Target sequence, a MazG-type NTP pyrophosphohydrolase domain protein from Bacillales: MKKEEMLMQVVNQDVLVERWRQNDKWGKQRHEYGYWLAILGEEFGEVCQAIQQGSVASKETDADDLYTELIHVAAVASAIAEQVMEERGGVQCSPCLSKTTINSR

Starting minibinder sequence, 73 residues: MSEAERRRELRRLRRIRRSLRRYIRNSRRYLRAYEARGARDPEDRALIAGIKIDLAIQSPIYRLVIALIAALE

Co-folded model of the target and the binder:
Amino acid sequence: MKKEEMLMQVVNQDVLVERWRQNDKWGKQRHEYGYWLAILGEEFGEVCQAIQQGSVASKETDADDLYTELIHVAAVASAIAEQVMEERGGVQCSPCLSKTTINSR
Amino acid sequence: MSEAERRRELRRLRRIRRSLRRYIRNSRRYLRAYEARGARDPEDRALIAGIKIDLAIQSPIYRLVIALIAALE
Repeated sequence: MKKEEMLMQVVNQDVLVERWRQNDKWGKQRHEYGYWLAILGEEFGEVCQAIQQGSVASKETDADDLYTELIHVAAVASAIAEQVMEERGGVQCSPCLSKTTINSR
Repeated sequence: MSEAERRRELRRLRRIRRSLRRYIRNSRRYLRAYEARGARDPEDRALIAGIKIDLAIQSPIYRLVIALIAALE
């Protein structure tokens, strides 16, 4: 496995672990999208703050803070995407699903 | 929604409100500091623009959170 592919897998696994941590804390999350936007907005604000702090007065812990907040953002986005997929009628199944109205352009 | 879900959501939204207020306050402080230093080179101008974009995104989300809390109280 190339070094770049190993790092990608580590980061993606950290996202999965954070998903488990959030599920332990909050349970299976399903929310109105306004509430999801509030949750995601908070995590994005943490990313912004980590970047802004690093640019003004660099501290050795700023890089770790940024990584952690990015993992949180990715985990929340992943949870939102899961909800979207469920609302689309379980797209994991092929066209044999009971939902027959499909894409045409 | 159940009463338990409403209370849990309110508690989380109130925590989010506090966090967003802090982020906005901090971003405004950083913006003032960078502007006082001057937008004399491209790096400073890019950072200032980035902070302004962050504020433009976070302010409406903060107002949304206030509205969501009011709807549940």

The site is mostly helical. It runs from the target's Trp26, Tyr35 and Ile39, past Gly41, Phe44 and the acidic Glu42 and Glu46, to Gln49, Gln52 and Val56. Binder helix 1 follows this stretch with a mix of polar and nonpolar contacts, while helix 2 lies alongside and contributes mainly nonpolar ones.

All structures and outcomes here are computed predictions, unverified by measurement. Each variant is made from the best design so far, called the parent sequence.

## Variant 1: Asp54→Asn

As for Asp54→Asn, the binder is predicted to bind about as well as before. On helix 2, either side chain rests against target Cys48 and hydrogen-bonds to target Gln52, so the negative charge appears to matter little. The backbone of binder Tyr23 gains a hydrogen bond to target Gln49, but the parent sequence stays.

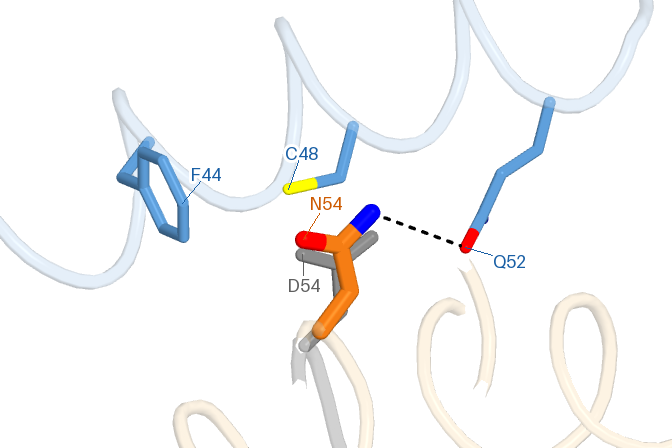
Asp54→Asn, with the old side chain gray, the new one orange, and target Phe44, Cys48 and Gln52 blue. Throughout, dashed lines are the polar contacts of just the one model drawn; the text counts only contacts that most of the models share.

## Variant 2: Ile16→Lys

The Ile16→Lys variant suffers a large loss of predicted affinity and is dropped. Ile16, on helix 1, sits against target Ala38, Ile39 and Glu42. The variant cannot be placed reliably on the target, so its contacts are unknown. Burying a charge against nonpolar residues is a plausible cost, even with a glutamate nearby.

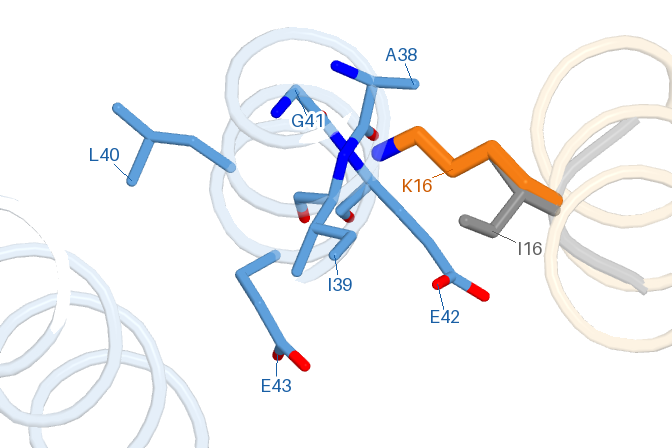
Ile16→Lys, laid onto the parent's pose, beside target Ala38, Ile39 and Glu42.

## Variant 3: Asp54→Ala

Once Asp54→Ala is made, binding is expected to increase relative to the parent sequence. Alanine keeps the contact with target Cys48 but gives up the hydrogen bond to Gln52, and binder Gln58 now meets target Phe44. Since neutral asparagine brings no gain, small size or alanine's preference for helices probably matters more than charge. The change is carried forward.

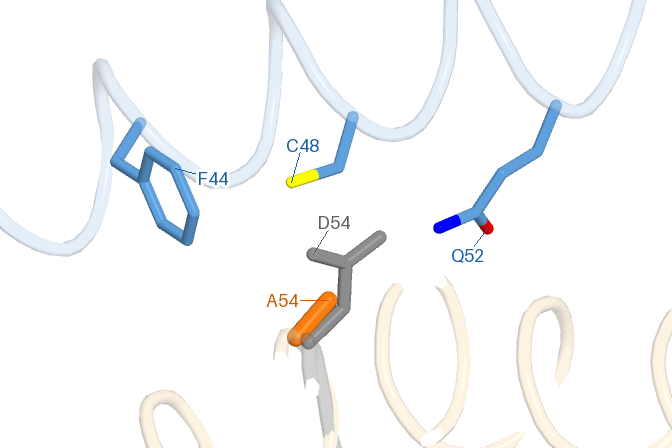
Asp54→Ala with target Phe44, Cys48 and Gln52.

## Variant 4: Arg12→Ile

With Arg12→Ile, the modelled binder ends up binding far worse. From helix 1, arginine lies across target Trp26, Tyr35 and Ile39 and hydrogen-bonds to Gln29, whereas isoleucine only grazes Tyr35. Binder Arg15 gains a salt bridge to target Glu42, but the distant binder Tyr30 and Tyr34 lose their packing against target Val56 and Ser55, respectively. The whole helix may sit differently.

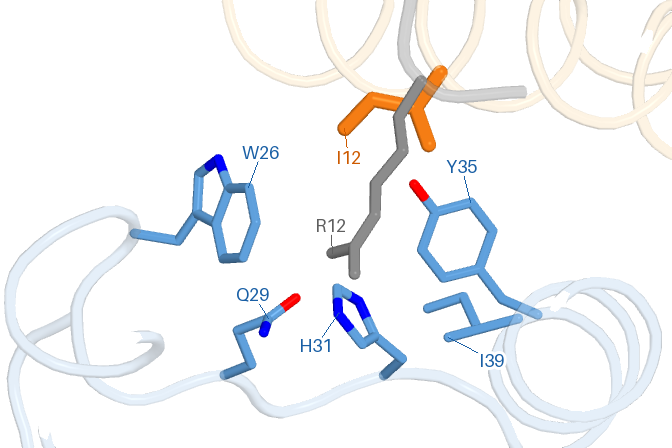
Arg12→Ile with target Trp26, Gln29, Tyr35 and Ile39.

## Variant 5: Ile57→Trp

The Ile57→Trp variant loses predicted affinity. Either residue touches target Phe44 from helix 2, but with tryptophan present, binder Gln58 no longer does. The bulky ring may crowd its neighbour without finding a new partner.

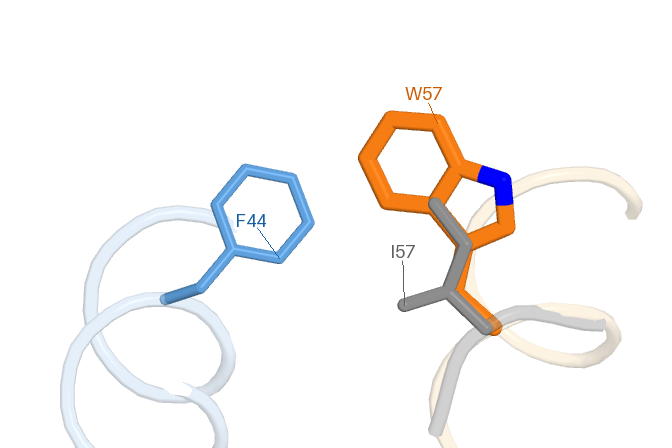
Ile57→Trp beside target Phe44.

## Variant 6: Asn26→Leu

Once Asn26→Leu is introduced, binding is expected to fall far below that of the parent sequence. Asn26, on helix 1, hydrogen-bonds to target Gln49, while leucine can only lean against it. Covering the glutamine's amide without offering a polar partner is the likely penalty.

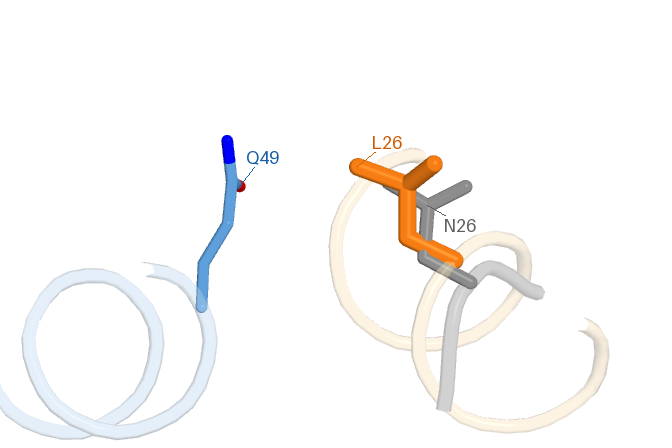
Asn26→Leu beside target Gln49.

## Variant 7: Leu68→Gly

As for Leu68→Gly, predicted binding ends up worse. Leu68, late in helix 2, only brushes target Gly34, Tyr35 and Ala38. Glycine makes no lasting contact, although binder Ile61 picks up target Leu37. Such light contacts hardly explain the loss, which may instead reflect glycine loosening the helix.

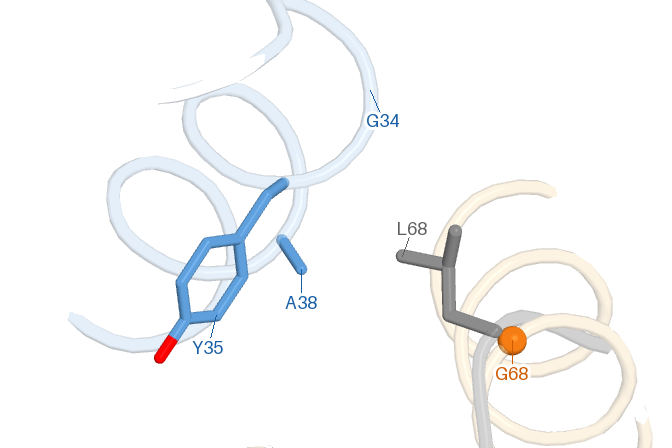
Leu68→Gly with target Gly34, Tyr35 and Ala38.

## Variant 8: Tyr23→Gln

The Tyr23→Gln variant gains predicted affinity. Like tyrosine, glutamine at this helix 1 position touches target Gly45 and Gln49, hydrogen-bonds to Glu46, and bonds through its backbone to Gln49. It also replaces packing against target Glu42 with a hydrogen bond to that residue's backbone.

Nearby, binder Ser19 gains a hydrogen bond and binder Arg22 a salt bridge to target Glu46, and binder Leu20 reaches target Glu42. Binder Ile16 loses target Ala38, and binder Gln58 loses target Phe44. The slimmer side chain seems to let helix 1 settle against the acidic patch. This variant becomes the parent sequence.

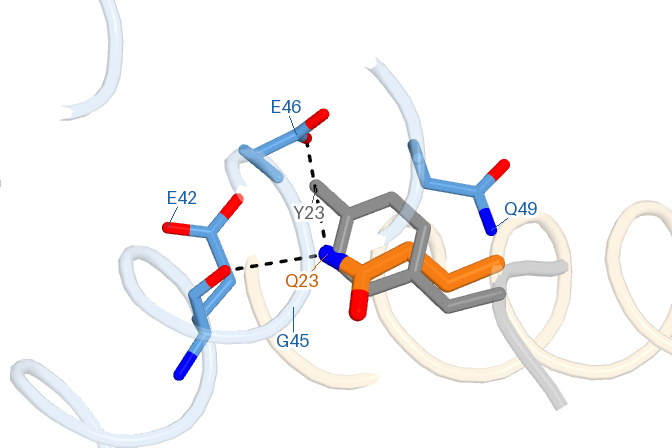
Tyr23→Gln with target Glu42, Gly45, Glu46 and Gln49.

## Variant 9: Tyr30→Asn

Once Tyr30→Asn is made, binding is expected to stay level. The helix 1 tyrosine covers target Gln52, Gln53 and Val56. Asparagine keeps the Val56 contact and hydrogen-bonds to Gln52, which may offset the lost ring surface. The parent sequence retains tyrosine.

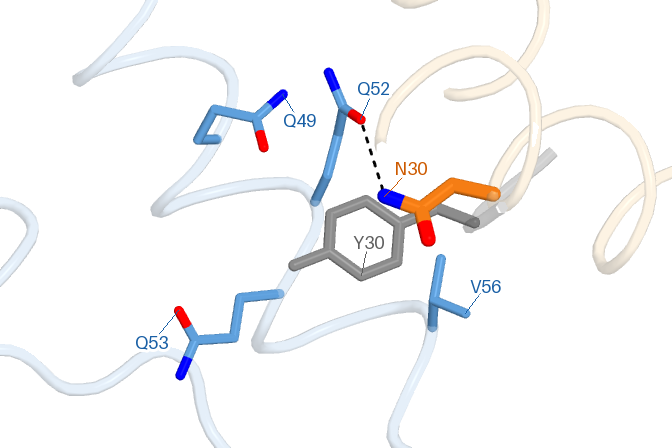
Tyr30→Asn with target Gln52, Gln53 and Val56.

## Variant 10: Ser19→Arg

With Ser19→Arg, the binder is predicted to bind worse. Serine, on helix 1, hydrogen-bonds to target Glu42 and Glu46, while arginine forms a salt bridge with Glu42 alone. Binder Arg12 loses target Tyr35, binder Leu20 loses target Glu42, and binder Gln58 loses its bond to the target Gly41 backbone. Despite its complementary charge, arginine is probably too long here.

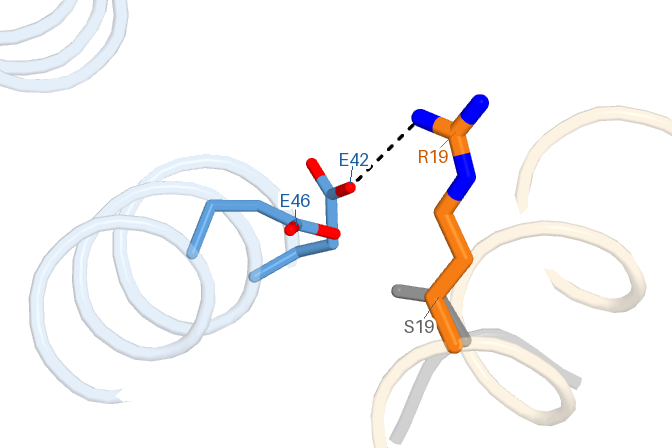
Ser19→Arg with target Glu42 and Glu46.

## Variant 11: Val65→Ile

The Val65→Ile variant loses computed affinity. Both residues meet target Ala38 from helix 2, but binder Leu20 again parts from target Glu42, and binder Gln58 from the target Gly41 backbone. The extra carbon may wedge a close fit apart.

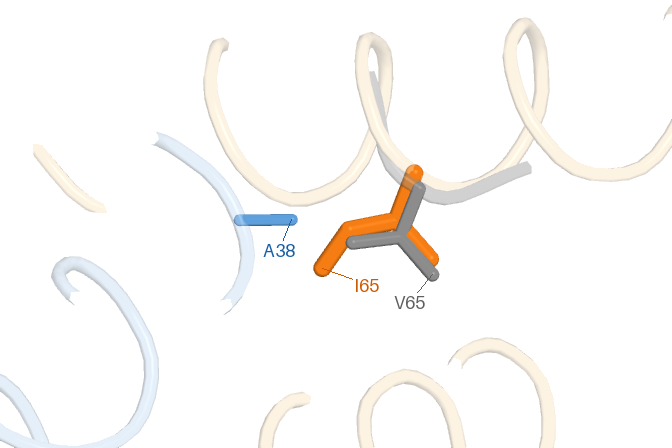
Val65→Ile beside target Ala38.

## Variant 12: Ile51→Leu

Once Ile51→Leu is introduced, binding is expected to decrease. Contact from this helix 2 position to target Gln52 persists, yet binder Tyr34 loses its packing against target Ser55 and its hydrogen bond to the Val56 backbone. The different branching may disturb the neighbouring helix.

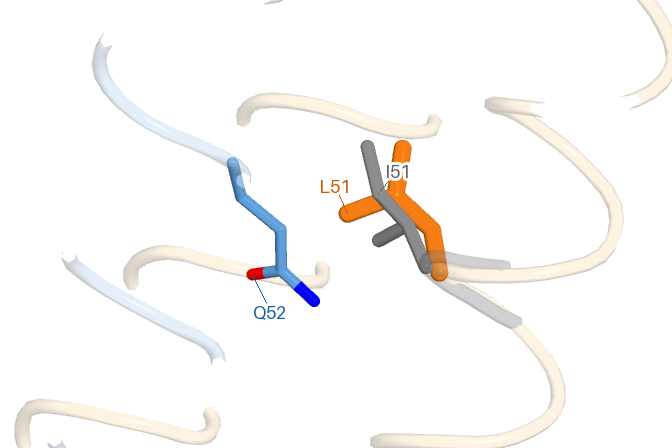
Ile51→Leu beside target Gln52.

## Variant 13: Glu9→Ser

As for Glu9→Ser, modelled binding ends up much as before. Glu9, early in helix 1, lies against target Tyr35, which serine scarcely reaches. Binder Arg12 also loses Tyr35, and binder Tyr34 its packing against target Ser55, at no evident cost. The change is not kept.

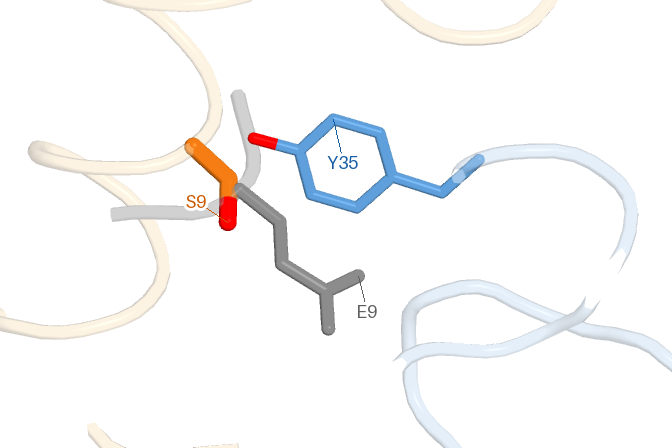
Glu9→Ser beside target Tyr35.

## Variant 14: Arg12→Val

The Arg12→Val variant roughly keeps its predicted affinity, and the parent sequence stays. Valine holds target Tyr35 but loses Trp26, Gln29 and Ile39, while binder Arg15 again pairs with target Glu42. Losing arginine's contacts therefore cannot by itself explain the isoleucine result. Valine's firmer touch on target Tyr35 and the intact far end of helix 1 may matter, but the parent sequence also now carries Gln23.

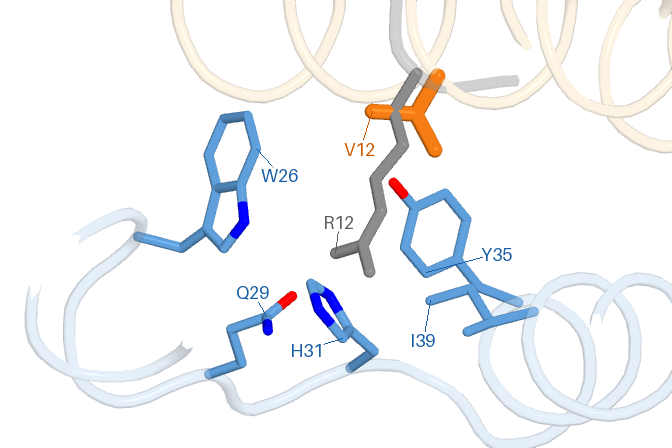
Arg12→Val with target Trp26, Gln29, Tyr35 and Ile39.

## Variant 15: Ile61→Val

Once Ile61→Val is made, binding is expected to match that of the parent sequence. Both side chains sit over target Gly41 from helix 2, so isoleucine's extra carbon appears dispensable. The change is not carried forward.

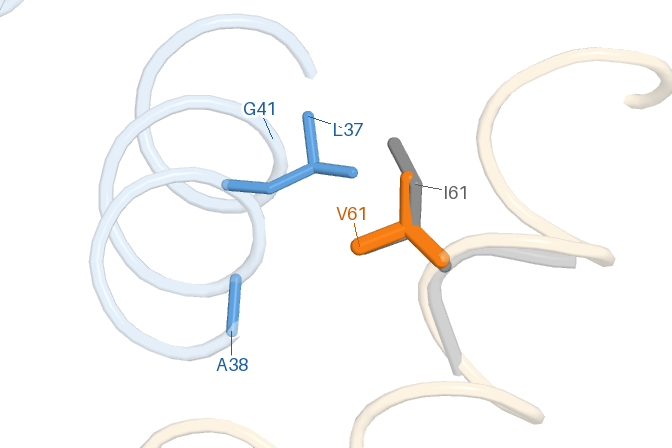
Ile61→Val with target Leu37, Ala38 and Gly41.

## Variant 16: Glu9→Tyr

With Glu9→Tyr, the binder is predicted to bind about equally well. Tyrosine keeps the contact with target Tyr35 and both touches and hydrogen-bonds to His31 in a target loop. Together with the serine result, this suggests that contacts at this edge add little. Glu9 remains.

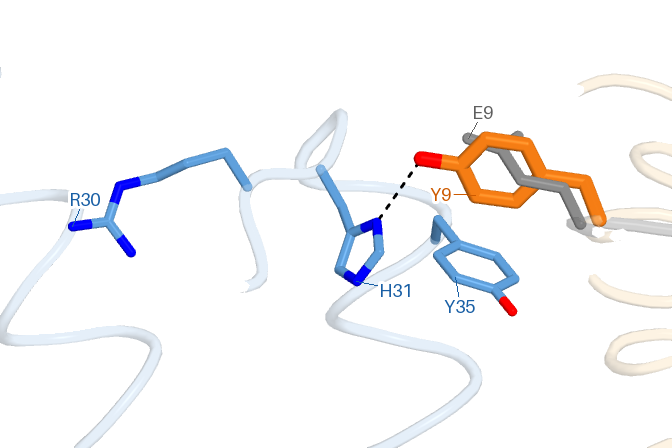
Glu9→Tyr with target Arg30, His31 and Tyr35.

## Variant 17: Leu68→Asp

The Leu68→Asp variant loses predicted affinity. Of leucine's faint contacts with target Gly34, Tyr35 and Ala38, only that with Gly34 survives. Aspartate, like glycine, forms helices poorly and removes nonpolar bulk, so leucine may mainly support the binder's own fold.

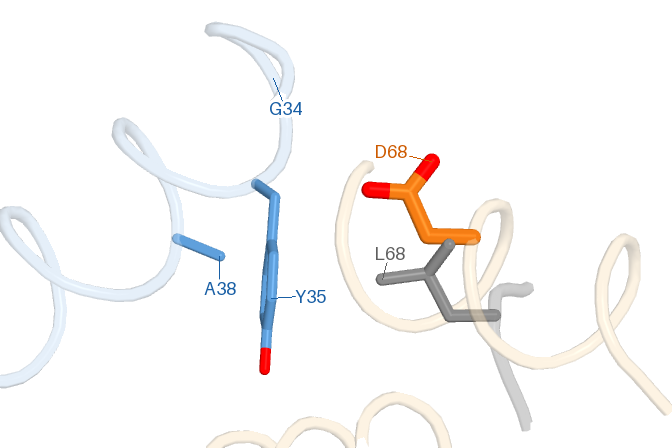
Leu68→Asp with target Gly34, Tyr35 and Ala38.

## Final design

The best design carries Tyr23→Gln/Asp54→Ala. It is predicted to bind far better than the start, with a confidently modelled interface.

Final sequence: MSEAERRRELRRLRRIRRSLRRQIRNSRRYLRAYEARGARDPEDRALIAGIKIALAIQSPIYRLVIALIAALE

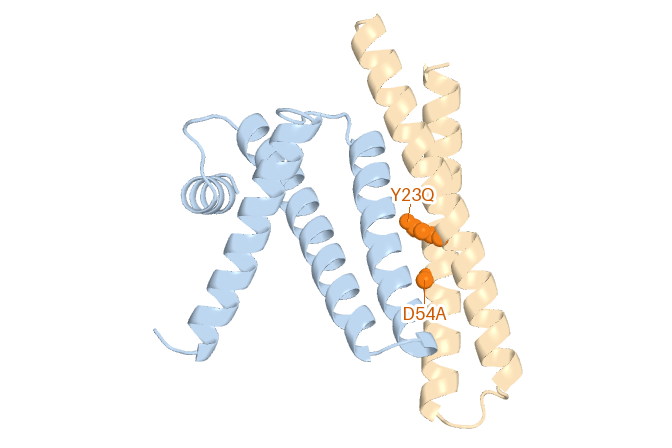
The final complex, with the target pale blue, the binder pale orange, and the changed side chains Gln23 and Ala54 as orange spheres.

## What the target wants

The predictions favor compact polar side chains along the middle of binder helix 1. Ser19, Gln23 and Asn26 hydrogen-bond across target Glu42, Glu46 and Gln49, with binder Arg22 adding a salt bridge. On either side, binder Ile16 supplies nonpolar contact and binder Tyr34 bonds to the target backbone.

On helix 2, they favor closely fitted aliphatic residues: Ile51, Ala54, Ile57, Val65 and Leu68, with isoleucine or valine at 61. Binder positions 9 and 30 tolerate the changes tried, while position 12 accepts valine in the final background but fares badly with isoleucine in an earlier one.

The changes to avoid in the binder are lysine at 16, leucine at 26 or 51, extra bulk at 19, 57 or 65, and glycine or aspartate at 68.